Supplementary Note: Sequential side-chain replacements in an antibody Fv modelled against a bacterial STAS/SEC14 domain protein

The most distinctive residue of this site is an arginine on a strand of the target, set close to several acidic neighbours, so that a binder meets positive and negative charge almost side by side. The target is a STAS/SEC14 domain-containing protein from a Verrucomicrobiota bacterium, and the binder is an antibody Fv with one heavy-chain and one light-chain variable domain. All structures and outcomes described here are computed, not measured, and whether any of these designs binds in reality is unknown. Residues are numbered sequentially along each chain as shown.

Target sequence: MMNPEPIEYTLRSYPRFPRYWYYPKFRLATWHPTGVLTDAVADQIIEFIEMQEHDQDELFDRYTDFSGLTKVRLKVNHIFEIARRRRSAREPVNSAFFADQPVTLSIAKMYEGLMERAMITVRVFEKRETAAEWLDVPLQILYPPSKKK

Starting design: VH: EVQLQESGPSLVKPSQTLSLTCSVTGDSVSRKYWSWIRKFPGNKLEYMGYIHNAGVTIYHPSLKSRISITRDTSKNQYYLQLNSVTTEDTATYYCASIRLDVWGAGTTVTVSS VL: DIVLTQSPATLSVTPGDSVSLSCRASQSRNNRKHWYQQKSHESPRLLIKYVKILESGIPSRFSGSGSGTDFTLSINSVETEDFGMYFCQQEKHSLRTFGGGTKLEIK

Modelled complex:
């Protein structure tokens, strides 16, 4: 039996990565961390992205939603290490960060600067609406699944 | 090395269903995403749609009411069905990987009385 | 609904000439723009991916450039095996469309 129409918002969740999702229709991976952002938590996004790169047969964009964070304990040297690692990526993709608090905005802006001229194009947004416009996706999918905003 | 080969009829009558098979070797049909593309007389290419590794399909909007892409993992094949064909569906049909870096040889289908 | 306009429709050149083929997208400024070659009786062959990345096994005389909605395939010193059709292609998420093609032919 064939689907009469494709599901526009087909969505995958991952038991090992409970705050991460993938939307095949939009080729978009989303991350909605909560609580404290540590080096270890940041490494989880790298592990998730690498899993997606292995599992997906096409390039995908990324959306990181920092609005659920209460504190940032990332070491600056670790941010530099992540940037060096991600700058070696050879596939051109977009990575949007949503940050609506001063500390998270500063961290996202630092990463944006470190990724200047990389194959991964990083941009930081203070409004979900402008991130959705830049990614060309429905605003609804930039909220955590099953939540209303 | 991934290889793709189309098979099916070369002649189909108007109003019938066009059915094509793509045989995949060198990879599992369930592990990757697979496409159908067609080239009309006059060298116009049209991306028809693809099947996702989870079996979900995405189709060109102009074809949504008529097209079906399916797969059979036991035979390592995927399929195109195009219903209610007209002479405007005469084309060379290709199967290809989603990245469009691996293509089959193509099979020409004529829709004629 | 994204239209790719290729120009010129036909380009007649002598082997050794250097040429540029143009493609313009009606919208979508992303870098998911690609170039294909199709010779007579052959399947399309990917040449350039993501505007400027040369596919493995493609001669270095081929190159790509562009920004926004305009992108270009360049061939430095055309060889006799280069004659045939050239198509540009774009991706906006799952929507994929091709340009109308440019025929490269011997003068």
């Amino acid at each position: 039996m064939m689907n009469p129409e494709p599901i526009e918002y087909t969505l995958r969740s991952y038991p090992r990565f409970p705050r991460y999702w993938y939307y095949p229709k939009f080729r978009l991976a989303t991350w909605h961390p909560t609580g404290v952002l540590t080096d270890a938590v940041a490494d989880q996004i790298i592990e998730f992205i690498e899993m997606q790169e292995h599992d997906q047969d096409e390039l995908f964009d990324r959306y990181t939603d920092f609005s659920g964070l209460t504190k940032v304990r990332l070491k600056v040297n670790h941010i530099f290490e992540i940037a060096r690692r991600r700058r070696s990526a050879r596939e051109p993709v977009n990575s949007a960060f949503f940050a609506d608090q001063p500390v998270t905005l500063s961290i996202a802006k630092m990463y944006e600067g470190l990724m200047e001229r990389a194959m991964i194009t990083v941009r930081v947004f203070e409004k979900r609406e402008t991130a959705a416009e830049w990614l060309d996706v429905p605003l609804q999918i930039l909220y955590p699944p099953s939540k209303k905003k | 090395e991934v290889q793709l080969q189309e098979s099916g009829p070369s002649l189909v009558k108007p109003s019938q269903t066009l059915s094509l098979t793509c045989s995949v070797t060198g990879d599992s049909v369930s592990r990757k995403y697979w496409s159908w593309i067609r080239k009309f007389p006059g060298n116009k290419l049209e991306y028809m749609g693809y099947i996702h590794n989870a079996g979900v399909t995405i189709y060109h909007p102009s074809l949504k009411s008529r097209i079906s892409i399916t797969r059979d993992t036991s035979k390592n094949q995927y399929y195109l069905q195009l219903n209610s064909v007209t002479t405007e569906d005469t084309a060379t049909y290709y199967c290809a990987s989603i990245r469009l870096d691996v293509w089959g040889a193509g099979t020409t289908v004529t829709v004629s009385s | 609904d994204i239209v790719l306009t290729q120009s010129p429709a036909t380009l007649s050149v002598t082997p050794g000439d250097s040429v540029s083929l143009s493609c313009r997208a009606s919208q979508s400024r992303n870098n998911r723009k690609h170039w294909y070659q199709q010779k007579s009786h052959e399947s399309p062959r990917l040449l350039i991916k993501y505007v400027k990345i040369l596919e493995s096994g493609i001669p270095s005389r081929f190159s790509g450039s562009g920004s926004g909605t305009d992108f270009t395939l360049s061939i430095n010193s055309v060889e006799t095996e280069d004659f045939g059709m050239y198509f540009c292609q774009q991706e906006k998420h799952s929507l994929r469309t091709f340009g109308g093609g440019t025929k490269l032919e011997i003068k």

The arginine is target R27. In the starting model, light-chain E91 forms a salt bridge with it, while light-chain R32 and R96 lie close by with like charge and pair instead with target D61 and E58. Light-chain H93 reaches target F26 and D136, and light-chain Y50 covers target L59 and P92. The heavy chain mainly addresses the loop at target Q56, D57 and E58 through K32, Y33, I98 and R99, while its H52 and N53 reach target R12. Each candidate below is compared with the incumbent, the best design at that point.

1. The first candidate carries heavy-chain I58→F, in CDR-H2. When this replacement is applied, predicted contact with the target weakens greatly, and the starting design remains the incumbent. I58 only grazes target K25 beforehand, and the model finds no dependable placement for F58, so its new contacts cannot be read. A likely reason is size: the aromatic ring is bulkier than isoleucine and may not be accommodated here.

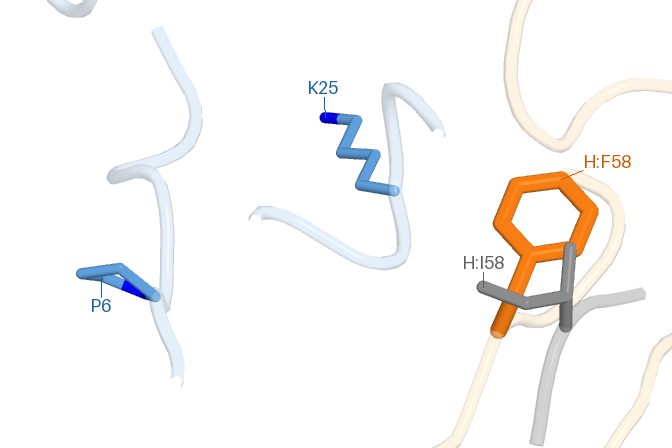
Heavy-chain I58→F near target P6 and K25, with the old side chain in gray, the new one in orange and the target's residues in blue. In every panel, a dashed line is a polar contact in that particular model; a bond that most other predictions lack is treated as absent in the text.

2. The second candidate carries light-chain H93→S, in CDR-L3. Compared with the incumbent, it produces much looser binding in the prediction, and H93 is retained. The histidine side chain hydrogen-bonds to the backbone of target F26 and D136 and packs against both residues, while its own backbone bonds to R27. The pose around S93 is too uncertain to interpret. Serine is small and has no ring, so lost packing is a plausible cause.

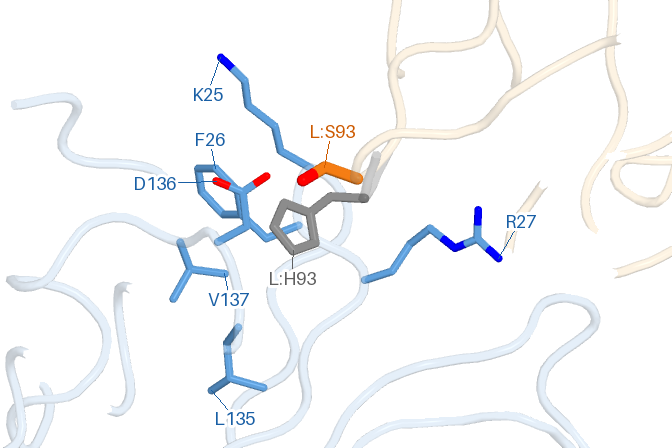
Light-chain H93→S among target F26, R27, L135 and D136.

3. The third candidate carries heavy-chain Y33→S, in CDR-H1. Predicted binding improves by a large margin, and S33 is carried forward in a new incumbent. Y33 hydrogen-bonds to target Q56 and packs on D57 and E58; S33 keeps only the backbone hydrogen bond to D57. Nearby, heavy-chain R99 loses its salt bridge with D57, and light-chain R32 no longer packs on R27. In exchange, heavy-chain H52 packs on target Y22, and A54 and V56 both pack on target I7. The smaller serine may let the neighbouring heavy-chain loop settle closer, although a count of direct contacts at position 33 would not suggest a gain.

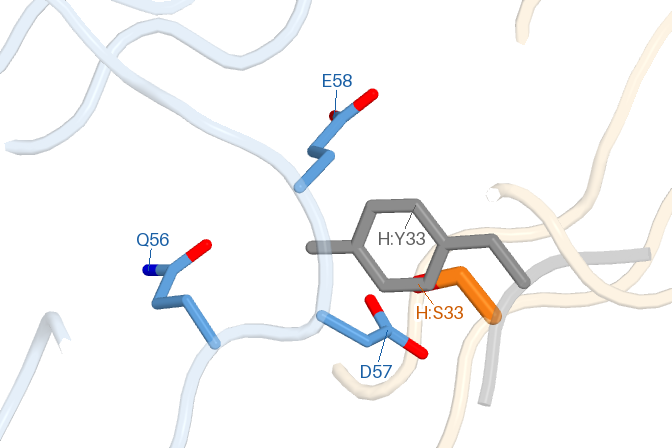
Heavy-chain Y33→S beside target Q56, D57 and E58.

4. The fourth candidate returns to CDR-H2 with heavy-chain I58→V. With the incumbent as the baseline, this replacement is predicted to lower affinity for the target, and I58 stays. I58 now packs on target K25, whereas V58 packs on P24 instead. Heavy-chain Y50 and light-chain S94 also gain hydrogen bonds to the target backbone, at P24 and K25 respectively. The listed contacts therefore do not explain the decline; valine's slightly smaller side chain may simply fill the space less well.

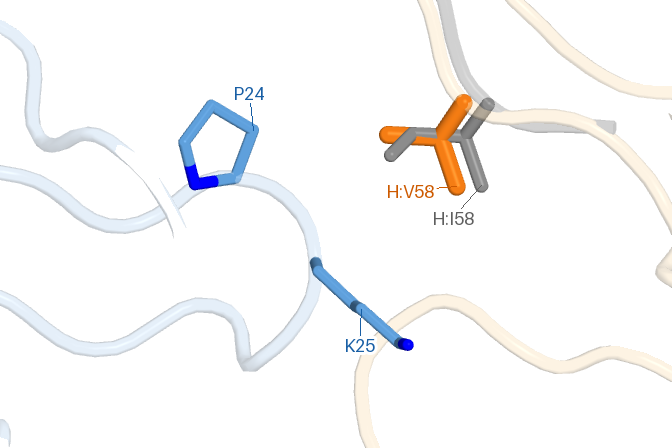
Heavy-chain I58→V beside target P24 and K25.

5. The fifth candidate carries light-chain S94→Q, in CDR-L3. When it is applied, contact with the target is expected to weaken, and S94 is kept. S94 hydrogen-bonds to the backbone of target P24, shares a backbone-to-backbone bond with K25 and packs on K25. Q94 retains the P24 bond and the K25 packing, and adds packing on R27 and a hydrogen bond to E58, but the backbone pairing with K25 disappears. Heavy-chain Y50 also loses its hydrogen bond to E58, and H52 and A54 lose their packing on Y22 and I7. The longer glutamine perhaps gains its own contacts at its neighbours' expense.

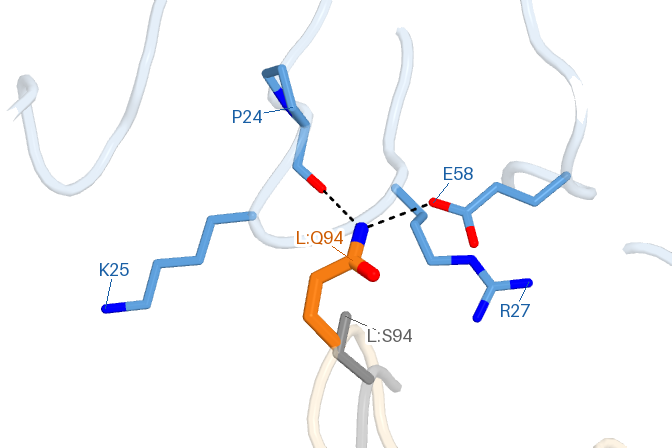
Light-chain S94→Q near target P24, K25, R27 and E58.

6. The sixth candidate carries light-chain Y50→P, in CDR-L2. Compared with the incumbent, it produces looser predicted binding, and Y50 remains. The tyrosine packs on target L59 and P92, while P50 touches P92 only lightly. Light-chain V51 takes up some packing on P92, but heavy-chain H52, A54 and V56 lose theirs on Y22 and I7. Proline has no aromatic ring to cover this greasy patch, which probably contributes to the loss.

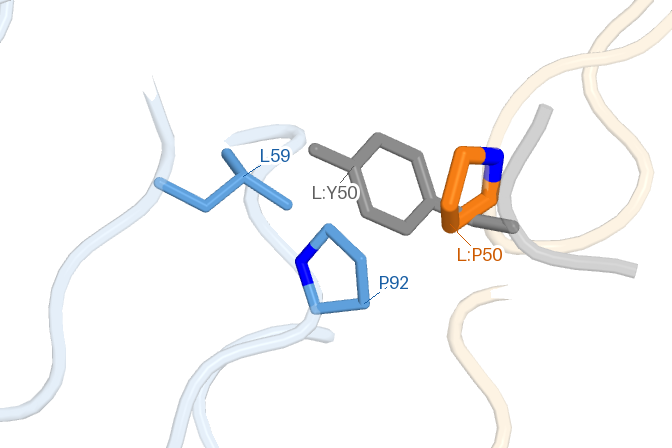
Light-chain Y50→P beside target L59 and P92.

7. The seventh candidate carries light-chain R96→N, in CDR-L3. Binding worsens sharply in the prediction, and R96 is kept. This arginine forms a salt bridge with target E58 despite lying near the like-charged R27. No trustworthy pose emerges for N96. Asparagine is neutral and shorter, so it cannot replace the salt bridge; that loss seems to outweigh any relief from repulsion.

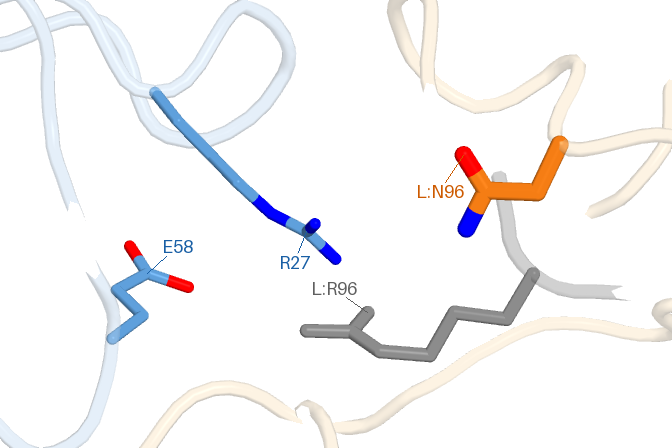
Light-chain R96→N near target R27 and E58.

8. The eighth candidate carries heavy-chain H52→Y, in CDR-H2. With the incumbent as the baseline, it is predicted to lower affinity for the target, and H52 stays. H52 packs on target Y22. Y52 does more by itself, hydrogen-bonding to Y22 and packing on Y22, P24 and E58. Around it, however, heavy-chain Y50 loses its hydrogen bond to E58, and A54 and V56 lose their packing on I7. The larger ring may disturb this loop, so that local gains come with losses next door.

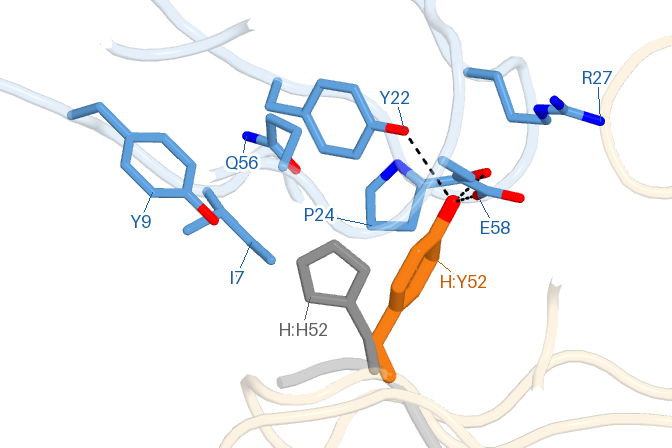
Heavy-chain H52→Y among target Y22, P24 and E58.

9. The ninth candidate combines light-chain R32→K, in CDR-L1, with light-chain Y50→F, in CDR-L2. When both are applied, contact with the target is predicted to strengthen, and the pair enters the new incumbent. R32 forms a salt bridge with target D61 but sits near like-charged R27; K32 keeps the positive charge yet only brushes D61 and P92. F50 preserves the packing on L59 and P92 without tyrosine's polar hydroxyl, which may suit that greasy surface. Light-chain N31 also packs on P92, heavy-chain Y50 packs on E58, and light-chain S94 gains a hydrogen bond to the K25 backbone. The share owed to each replacement cannot be separated.

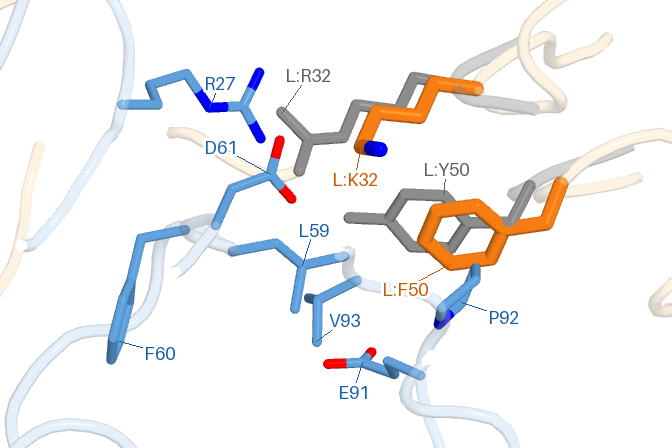
Light-chain R32→K and Y50→F near target R27, L59, D61 and P92.

10. The tenth candidate carries heavy-chain N53→K, in CDR-H2. Compared with the incumbent, it produces tighter predicted binding, and K53 is carried forward. N53 has only slight contact with target Q56. K53 hydrogen-bonds to Q52 and forms a salt bridge with D55, while heavy-chain V56 gives up its packing on I7. The new positive charge opposite an acidic residue is the likeliest source of the gain.

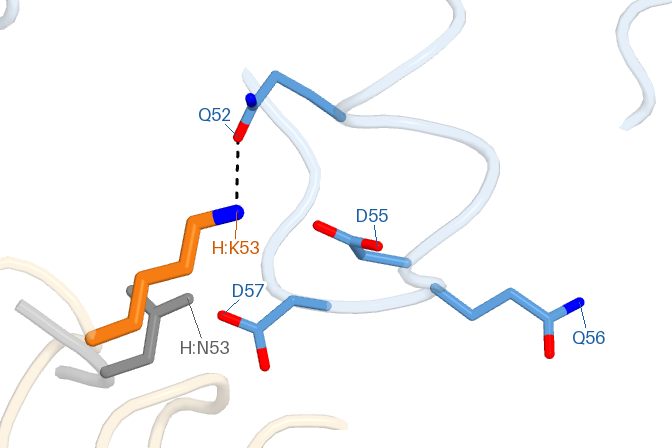
Heavy-chain N53→K beside target Q52, D55, Q56 and D57.

11. The eleventh candidate combines heavy-chain I98→T, in CDR-H3, with light-chain H93→G, in CDR-L3. Binding worsens in the prediction, and neither replacement is kept. T98 still packs on target D57 and E58 and adds a hydrogen bond to R27. G93 retains the backbone bond to R27 but loses every side-chain contact with F26 and D136. Light-chain R96 also loses its salt bridge with E58. The missing histidine side chain may well contribute, as it may have with serine, but the pair does not isolate its effect.

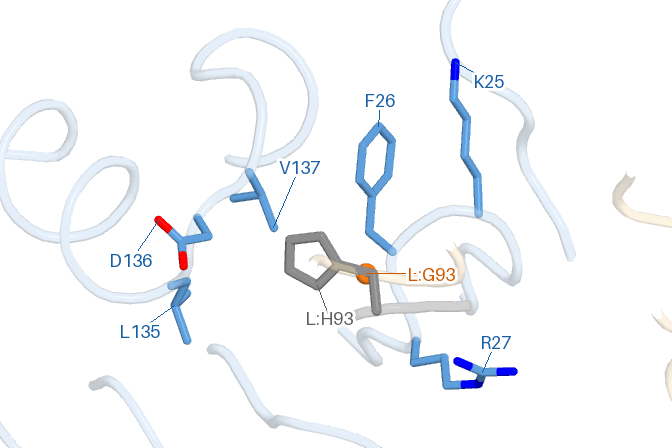
Light-chain H93→G among target F26, R27, L135 and D136.

12. The twelfth candidate carries light-chain I53→T, in CDR-L2. With the incumbent as the baseline, it is predicted to keep affinity for the target about level, and the incumbent is unchanged. I53 only skims target M119, and T53 has no lasting contact. Light-chain H93 exchanges a hydrogen bond to the F26 backbone for one to that of L135. With so little contact to lose, a near-neutral result is unsurprising.

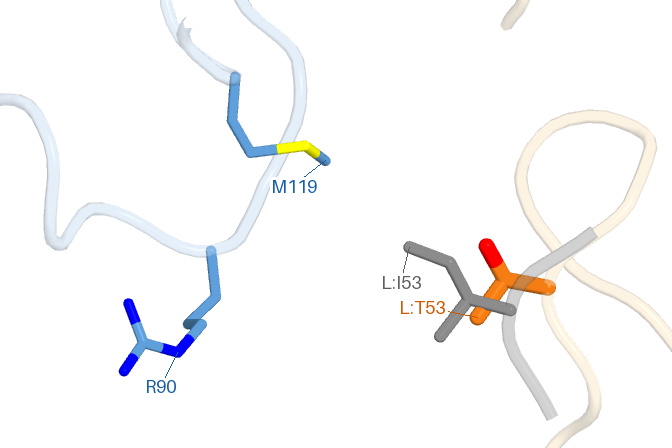
Light-chain I53→T near target R90 and M119.

13. The thirteenth candidate combines heavy-chain Y50→M, in CDR-H2, with light-chain N31→D, in CDR-L1. When both are applied, predicted contact with the target persists at about the same strength, and the incumbent stands. Y50 hydrogen-bonds to and packs on target E58, whereas M50 barely reaches it. N31 packs on P92, and D31 makes no stable contact. Heavy-chain V56 regains packing on I7, and light-chain K92 packs on D136, which may compensate. Opposing effects within the pair cannot be excluded.

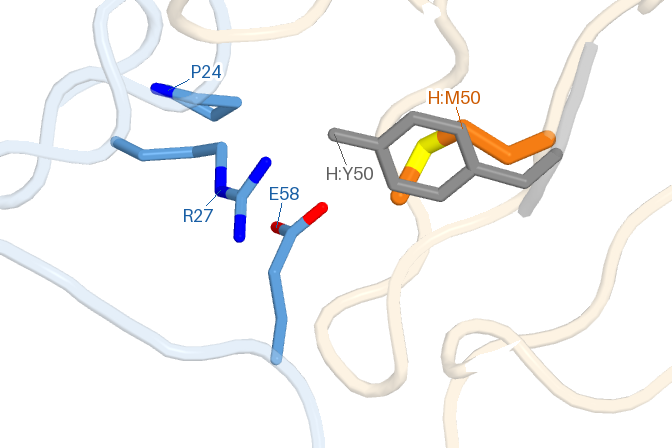
Heavy-chain Y50→M near target P24, R27 and E58.

14. The fourteenth candidate combines light-chain K32→S, in CDR-L1, with light-chain E91→D, in CDR-L3. Compared with the incumbent, it produces much looser predicted binding, and both original residues stay. K32 lightly touches target R27, D61 and P92; S32 hydrogen-bonds to R27. D91 keeps the salt bridge with R27 and adds a backbone bond to it. Light-chain K92 gains a salt bridge with D61, but heavy-chain Y50 loses its contacts with E58, and V56 its packing on P24. The contacts at the replaced positions do not account for so large a drop.

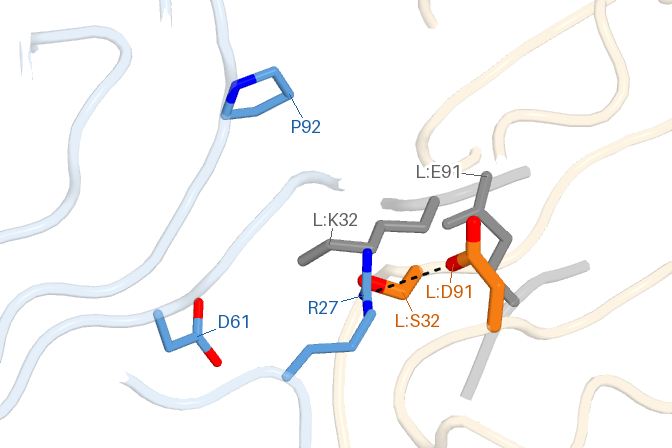
Light-chain K32→S and E91→D near target R27, D61 and P92.

15. The fifteenth candidate combines heavy-chain A54→L, in CDR-H2, with heavy-chain R99→D, in CDR-H3. Binding worsens greatly in the prediction, and the incumbent is retained. A54 makes only slight contact with target R12. R99 forms a salt bridge with target E91, packs on Q56 and hydrogen-bonds to the backbone of Q56 and D57. Neither new side chain can be placed with confidence. Aspartate would bring negative charge towards acidic E91, a probable penalty, though leucine's added bulk may also matter.

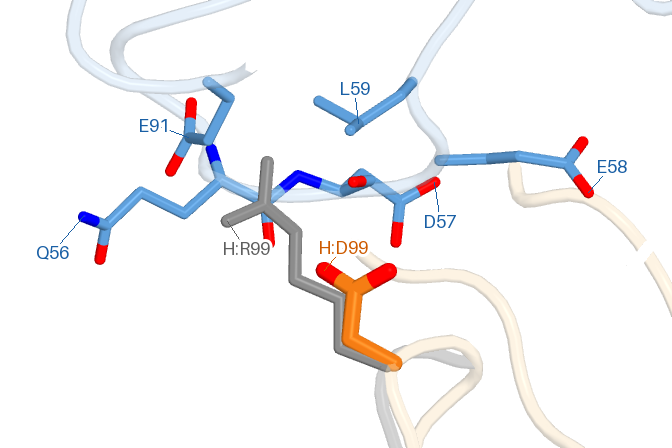
Heavy-chain R99→D, laid onto the earlier design's pose, near target Q56, D57 and E91.

The best design overall is therefore the incumbent from the tenth candidate, with heavy-chain Y33→S and N53→K and light-chain R32→K and Y50→F. It is predicted to bind far better than the starting design.

Final design: VH: EVQLQESGPSLVKPSQTLSLTCSVTGDSVSRKSWSWIRKFPGNKLEYMGYIHKAGVTIYHPSLKSRISITRDTSKNQYYLQLNSVTTEDTATYYCASIRLDVWGAGTTVTVSS VL: DIVLTQSPATLSVTPGDSVSLSCRASQSRNNKKHWYQQKSHESPRLLIKFVKILESGIPSRFSGSGSGTDFTLSINSVETEDFGMYFCQQEKHSLRTFGGGTKLEIK

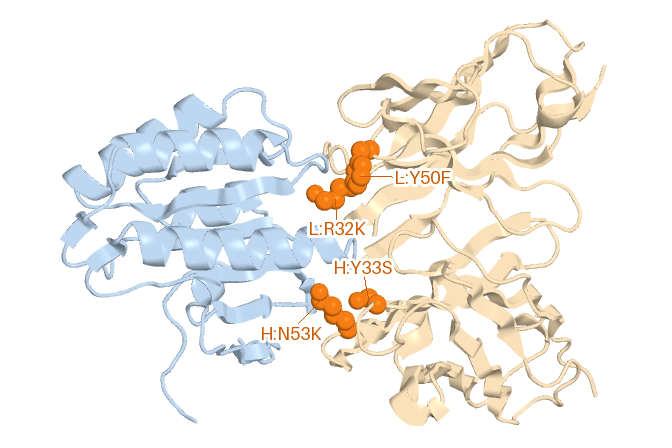
The whole final complex, with the target in pale blue, the binder in pale orange and the side chains that differ from the start shown as orange spheres.

Taken together, the predictions favor a binder that matches this target's charges and keeps its side chains well sized. On the heavy chain, a small residue at position 33 is strongly favored beside D57, and a lysine at 53 suits D55. Isoleucine at 58 is preferred to both the smaller valine and the larger phenylalanine, and histidine at 52 to tyrosine. An arginine at 99 fits acidic E91, and aspartate there is best avoided, although its only test came alongside A54→L. On the light chain, arginine at 96 answers E58, and histidine at 93 serves F26 and D136 better than serine; glycine also fared poorly, but in a pair. Serine at 94 is preferred to glutamine. Position 50 appears to want an aromatic ring against L59 and P92: proline is disfavored, and phenylalanine did well together with K32. Lysine at 32 and glutamate at 91 are the safer choices, though their separate contributions remain unresolved. Position 53 of the light chain looks tolerant. Above all, an added contact is no guarantee of a gain, since several replacements made new contacts and still scored as weaker predicted binders.